The target is heme oxygenase from Jannaschia.

Target sequence: MISANQTLRDRLRFGTRAAQDALDRAQRRFDLSSRDGRGRFLRAQADTIATLRRADDGTLDAALVHALDLLAADLAVLGDDAPPVPRTPPATDDALARGYVWHGQRLALRMLARSLPDGADGTAYLLAPRDADAWRSLCADLETTSGYGALPDRVLTAANDWLALLETLCHDHARR

Starting minibinder: MSLKEILEKLKEKFIKDAKKAKSESELADYMEYFIEQAPVEAHPFEKSGENVPEAIKEFEKSLEKIFEKYKKEKFQ

The two are predicted to dock like this:
Amino acid sequence: MISANQTLRDRLRFGTRAAQDALDRAQRRFDLSSRDGRGRFLRAQADTIATLRRADDGTLDAALVHALDLLAADLAVLGDDAPPVPRTPPATDDALARGYVWHGQRLALRMLARSLPDGADGTAYLLAPRDADAWRSLCADLETTSGYGALPDRVLTAANDWLALLETLCHDHARR
Amino acid sequence: MSLKEILEKLKEKFIKDAKKAKSESELADYMEYFIEQAPVEAHPFEKSGENVPEAIKEFEKSLEKIFEKYKKEKFQ
């Protein structure tokens, strides 16, 4: 029988399930087929990426800077020149958790991009390719790390707290 | 809806996306997404007494087989 906590990857997959579901529901509140809904989603993403960058120890910096550049260009196309508004990162934090959340969100963006109308503007961020090799490398590291102990406990808490912050940012920028 | 039905629904969604994938890279992205989504969708069924982790691992292997099928049919 395979234990849900045997590896850190399994611990994260199973332990973040509720937070992932809540974030998915919050992201679905945005109508990406409209310029207004797309713009509000991109604003939530810009605040998210800026917040990740505040916490980053350098391991994601090139990816986060690139994402912010794409977001700034897309938002400008959509008529929104406001700078990102970063939030306070979670008090419990870990670089593995930030990496897991970052890459998980890139996968979610690939799925969301399927709903974009042909020829839609302000879409460079949503259509940008993800770093699949980096994700696979992270997963390999998580598979070779025990799911038991203080380190996995901290990583799981941090991942859930990041996902909750991202959900909050979606709610802050959503409207009916 | 049962755990089995939820995982079959995810498999069907992957197959729909796999048919539309324009590259092996896109096909892999879709597969990896659904592998990560399975615990999220299975969450309400953890109280059922079923072995959720084992069912998810079996689901992963099933998706890998479907991935190889579409990779071969569409991109080779």
């Amino acid at each position: 029988m395979i234990s849900a906590n045997q590896t850190l990857r399994d611990r994260l997959r199973f332990g973040t399930r509720a937070a992932q579901d809540a974030l998915d529901r919050a992201q679905r509140r945005f109508d990406l087929s409209s310029r207004d809904g797309r713009g509000r989603f991109l604003r939530a993403q810009a605040d998210t990426i800026a917040t990740l960058r505040r916490a980053d120890d350098g391991t994601l910096d090139a990816a986060l800077v690139h994402a912010l550049d794409l977001l700034a260009a897309d938002l400008a196309v959509l008529g929104d020149d406001a700078p990102p508004v970063p939030r306070t990162p979670p008090a419990t934090d870990d670089a593995l958790a930030r990496g897991y959340v970052w890459h998980g969100q890139r996968l979610a963006l690939r799925m969301l991009a399927r709903s974009l109308p042909d020829g839609a503007d302000g879409t460079a961020y949503l259509l940008a390719p993800r770093d699949a090799d980096a994700w696979r490398s992270l997963c390999a590291d998580l598979e070779t790390t025990s799911g038991y102990g203080a380190l996995p406990d901290r990583v799981l808490t941090a991942a859930n707290d990041w996902l909750a912050l991202l959900e909050t940012l979606c709610h802050d920028h959503a409207r009916r | 809806m049962s755990l089995k039905e939820i995982l079959e629904k995810l498999k069907e969604k992957f197959i729909k996306d796999a048919k539309k994938a324009k590259s092996e890279s896109e096909l892999a992205d879709y597969m990896e997404y659904f592998i990560e989504q399975a615990p999220v969708e299975a969450h309400p069924f953890e109280k059922s007494g079923e072995n959720v982790p084992e069912a998810i691992k079996e689901f992963e292997k099933s998706l890998e087989k479907i991935f190889e099928k579409y990779k071969k049919e569409k991109f080779q």

All structures and binding outcomes here are computed predictions, not measurements.

Problem 1. Is the K57R variant predicted to out-bind the starting design?

Solution. No, it ties. On binder helix 3, K57 rests against target I2 and forms a salt bridge with target D10, but also lies near the positive target R13. Arginine holds no lasting contact, so losing an attraction and a repulsion may cancel out. The starting design remains the parent sequence.

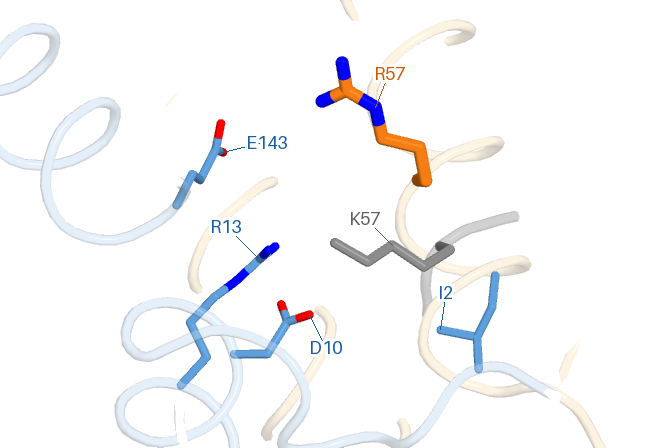
K57R near target I2, D10, R13 and E143, with the old side chain gray, the new one orange and target residues blue. In every panel, a dashed line is a polar contact in that particular model; only those that persist from model to model count as bonds in the text.

Problem 2. Which way does predicted affinity move with D17N?

Solution. Nowhere; it stays put. D17, on binder helix 1, lies against target R114 and pairs with its charge. Neutral asparagine keeps the packing and substitutes a hydrogen bond, which apparently suffices. Elsewhere, binder E32 trades its salt bridge to target R130 for contact with target L107. The edit is not kept.

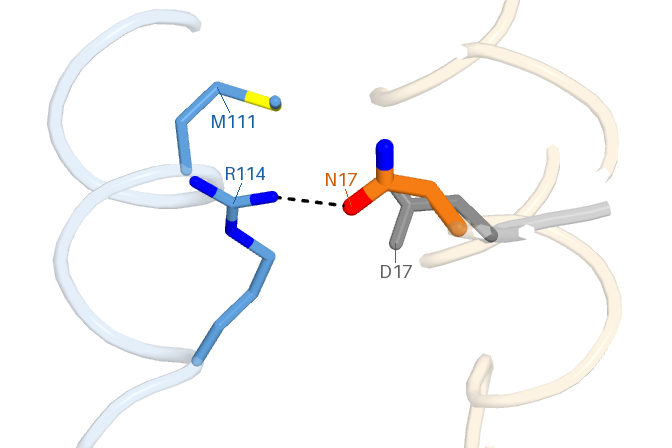
D17N beside target M111 and R114.

Problem 3. What are E26N, I35T and E36L together likely to do to binding?

Solution. Likely nothing. All three sit on binder helix 2. Position 26 only grazes target R110 either way, and position 35 loses a backbone hydrogen bond to target R13. Leucine at 36 still meets target W135 but gives up glutamate's links to target R9, R13 and Y100. The binder shifts, and the contacts do not explain why these losses are tolerated. The parent sequence stands.

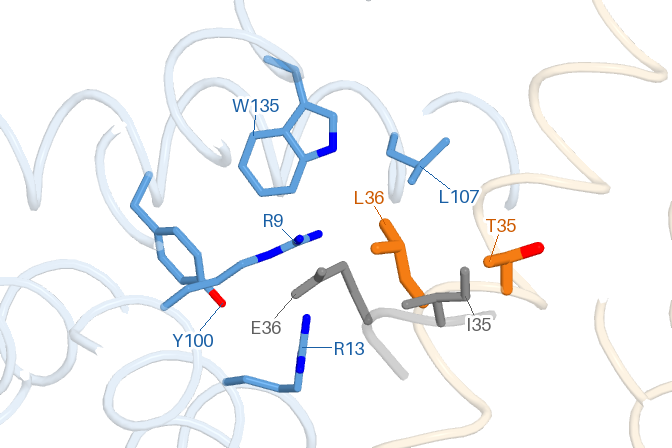
E36L and I35T with target R9, R13, Y100, L107 and W135.

Problem 4. In which direction does modelled binding move with E32L, N51I and I56A?

Solution. Sharply downward. In the parent sequence, E32 on helix 2 forms salt bridges with target R130 and R136 and a hydrogen bond with target W135. Binder loop residue N51 brushes target M1 and I2, while I56 on binder helix 3 leans on target F14. The variant cannot be placed reliably, and this round singles out no edit as the cause. All are dropped.

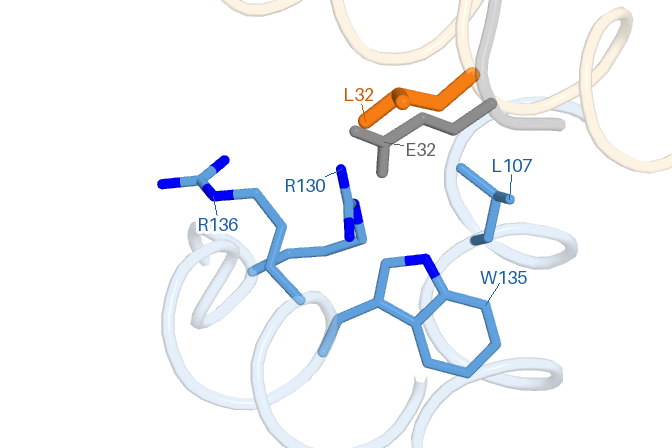
E32L among target L107, R130, W135 and R136.

Problem 5. Could D17E, D29G and P39D boost affinity for the target?

Solution. No, they are predicted to reduce it greatly, and none is kept. Beforehand, binder D17 pairs with target R114; on binder helix 2, D29 pairs with target R110 and R130, and P39 sits against target R13 and F14. Afterward, no dependable bound arrangement emerges. Glycine removes a charge and can loosen a helix, while aspartate suits an aromatic neighbor poorly, but these possible causes cannot be separated.

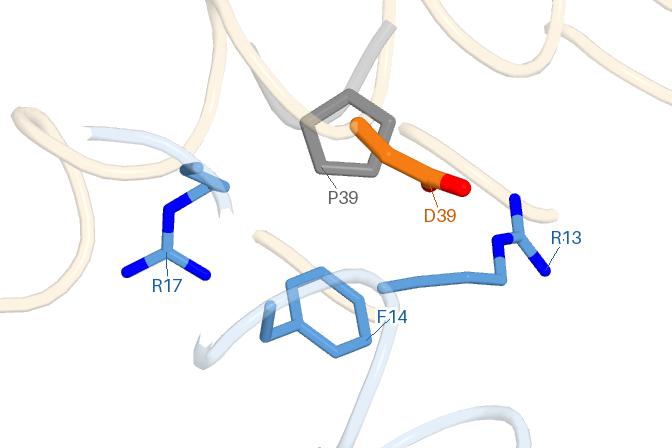
P39D near target R13, F14 and R17, with the variant overlaid on the earlier pose.

Problem 6. Can the Y33W variant out-bind the parent sequence?

Solution. Yes, it is predicted to. Tyrosine and tryptophan at this helix 2 position both nestle against target L107, A108 and M111. Since the partners are unchanged, the larger ring probably covers this nonpolar patch more fully. Y33W joins the parent sequence.

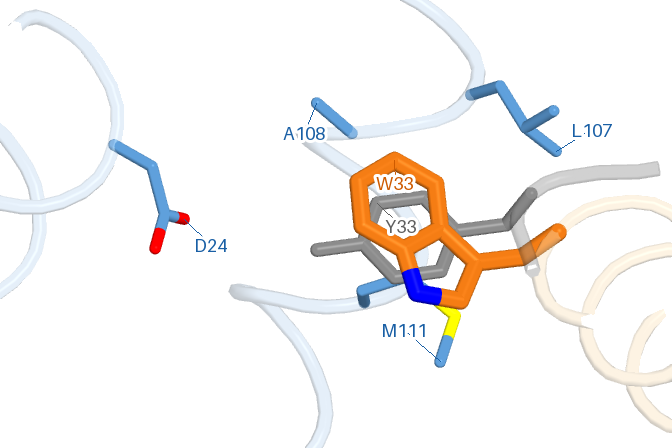
Y33W with target D24, L107, A108 and M111.

Problem 7. Where does computed affinity go with E26K, D29E and E32F?

Solution. Steeply downward. In the new parent sequence, these helix 2 acids all form salt bridges: E26 with target R110, E32 with target R130, and D29 with both. The variant has no trustworthy placement. Making this face less negative plausibly weakens its attraction to the arginines, though each edit's share is unknown. The edits are discarded.

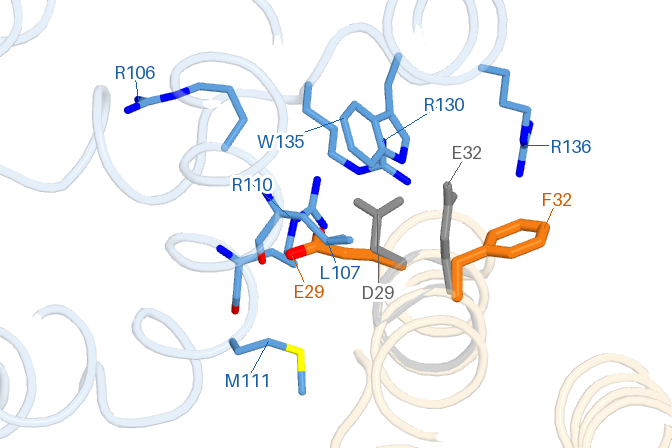
D29E and E32F overlaid on the earlier pose, near target residues including L107, R110, R130 and W135.

Problem 8. What is E32K likely to do to binding?

Solution. It is expected to diminish it severely. Binder E32 pairs with target R130 and hydrogen-bonds to target W135. With lysine, the binder sits differently, and the side chain merely skims target Q20 and L107. Repulsion from the arginines around the original site is a reasonable explanation. The parent sequence keeps E32.

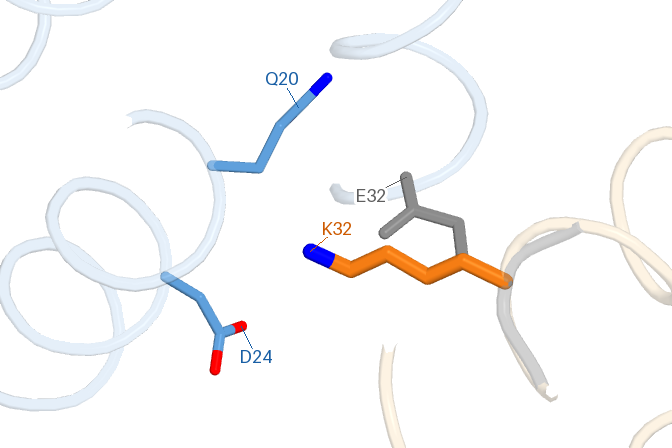
E32K near target Q20 and D24, with the old binder overlaid on the new pose.

Problem 9. Which direction does predicted binding take with Y30H?

Solution. Downward. Y30, on binder helix 2, lies across target R110, M111 and R114, whereas histidine misses R110. The binder shifts and, among other changes, its loop residue K22 loses a salt bridge to target D118. The smaller, more polar ring may fill this space less well, and Y30 stays.

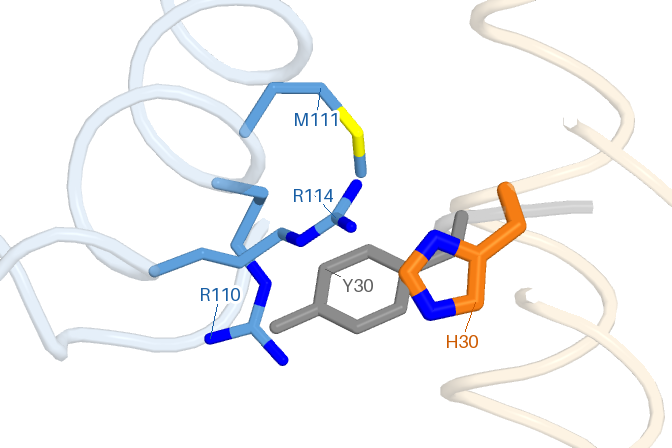
Y30H against target R110, M111 and R114.

Problem 10. Could P39I strengthen the binder's hold on the target?

Solution. No, predicted binding stays level. In this parent sequence, proline contacts only target R13, while isoleucine also reaches target F14 and R17. The binder shifts, gaining contacts around target L107 but losing some with target R114, D118 and R130, so the changes may offset each other. The edit is not adopted in this round.

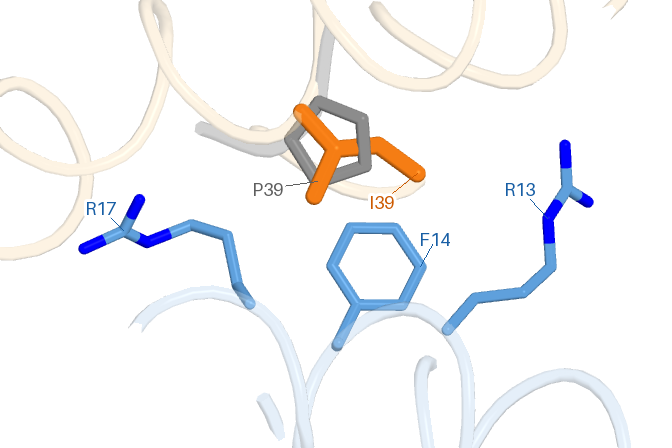
P39I with target R13, F14 and R17, the old binder overlaid on the new pose.

Problem 11. Can a variant with S25T, Y30F and E32H out-bind the parent sequence?

Solution. No, it falls short in the prediction. Along binder helix 2, T25 loses serine's faint touch on target R110, and F30 also loses that arginine while retaining target M111 and R114. Binder H32 meets target L107 and swaps the salt bridge to target R130 for a hydrogen bond. Reduced contact with target R110 echoes Y30H, but no edit is isolated. None is carried forward.

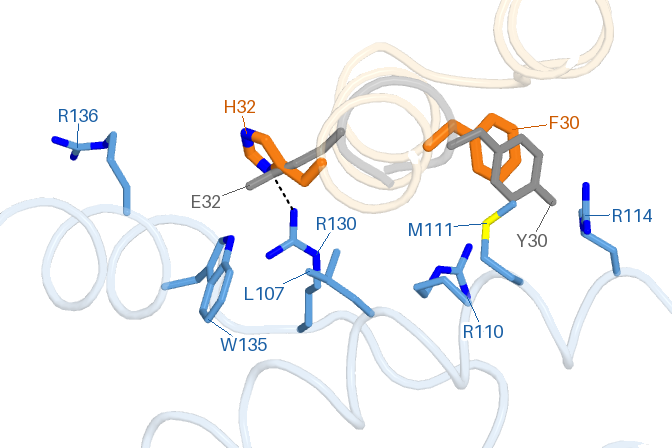
E32H and Y30F with target L107, R110, M111, R114, R130, W135 and R136.

Problem 12. Which way does modelled affinity move with E32D?

Solution. Nowhere; it holds steady. The shorter acid keeps the salt bridge to target R130, adds one to target R136, and rests against target L107 and W135, though the hydrogen bond to the latter goes. Contacts lost by binder D17, K22 and E26 may balance the gains. The parent sequence is unchanged.

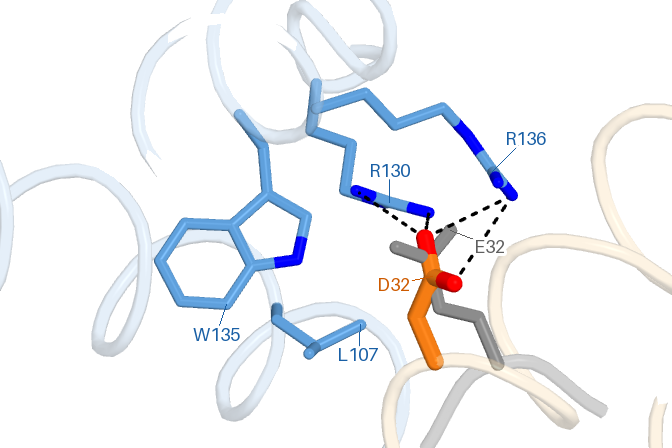
E32D among target L107, R130, W135 and R136.

Problem 13. What are E32V, P39I and E64Q likely to do to binding?

Solution. They are predicted to enhance it. Binder V32 surrenders glutamate's salt bridge and hydrogen bond, only brushing target L107, R130 and W135, so an acid is evidently not essential there. Binder I39 adds target F14 to proline's contact with target R13, and binder D29 gains contact with target L107. Position 64 has no stable partner either way. Since P39I alone ties, the gain seems to need at least one companion edit, though the contacts do not show why. All three enter the parent sequence.

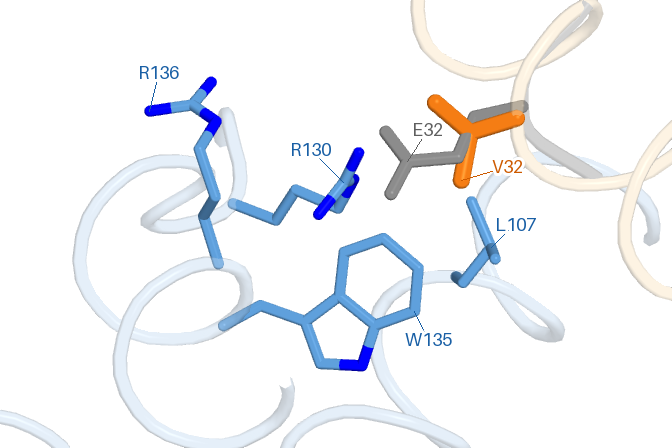
E32V among target L107, R130, W135 and R136.

Problem 14. In which direction does computed binding move with F34L?

Solution. Far downward. F34, on binder helix 2, presses against target M111, while leucine makes no persistent contact. The binder shifts, and its E26 loses packing against target R110. Aromatic rings pair well with methionine, and leucine is probably too small to reach it. F34 is retained.

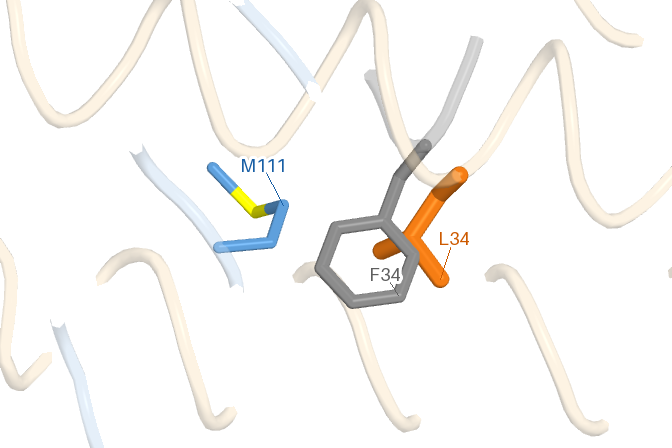
F34L beside target M111.

Problem 15. Could D29N boost the binder's affinity?

Solution. No, predicted binding falls drastically. Binder D29 forms salt bridges with target R110 and R130 and touches target L107. With asparagine, the binder adopts another pose, in which N29 hydrogen-bonds to target D21 and the backbone of target Q20. The two side chains are nearly the same size, which points to the negative charge as the anchor. The edit is dropped.

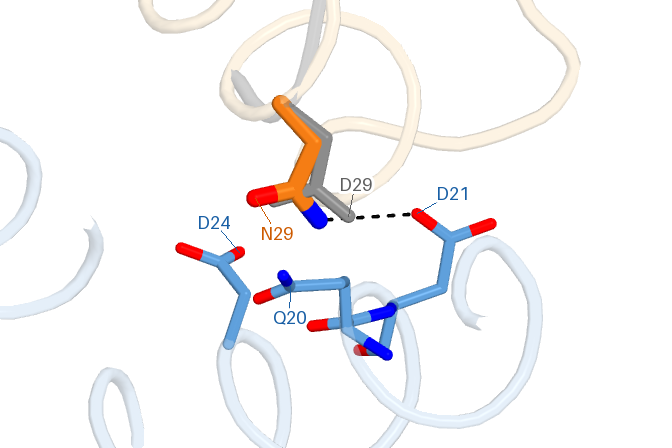
D29N near target Q20, D21 and D24, with the old binder overlaid on the new pose.

The best design carries E32V, Y33W, P39I and E64Q. It is predicted to bind far better than the start, with a confidently modelled interface.

Final sequence: MSLKEILEKLKEKFIKDAKKAKSESELADYMVWFIEQAIVEAHPFEKSGENVPEAIKEFEKSLQKIFEKYKKEKFQ

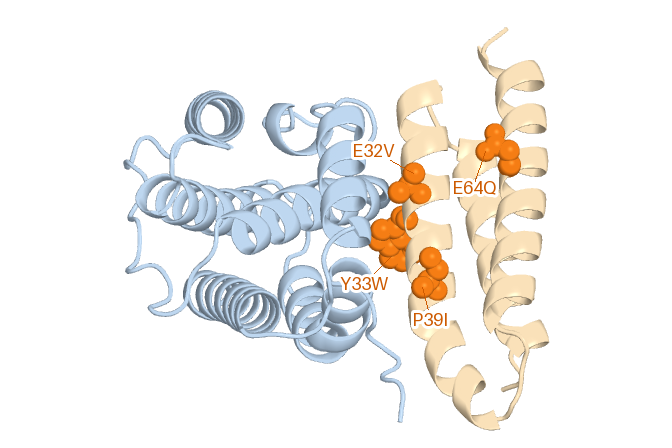
The final complex, with the target pale blue, the binder pale orange and the changed side chains as orange spheres.

The predictions favor a binder helix that lays aromatic rings on the target's nonpolar patch and offers acids to the surrounding arginines. Binder W33 covers target L107 and M111, with binder Y30 and F34 also gathered around that methionine. Binder D29 appears to need its charge to hold target R110 and R130. Other salt bridges, from binder D17 to target R114 and from binder E36 to target R9 and R13, seem more forgiving. Binder position 39 accepts proline or isoleucine near target R13 and F14, and position 32 accepts either acid or, alongside P39I and E64Q, valine. The predictions argue against lysine at 32, neutralizing D29, and shrinking Y30 to histidine or F34 to leucine.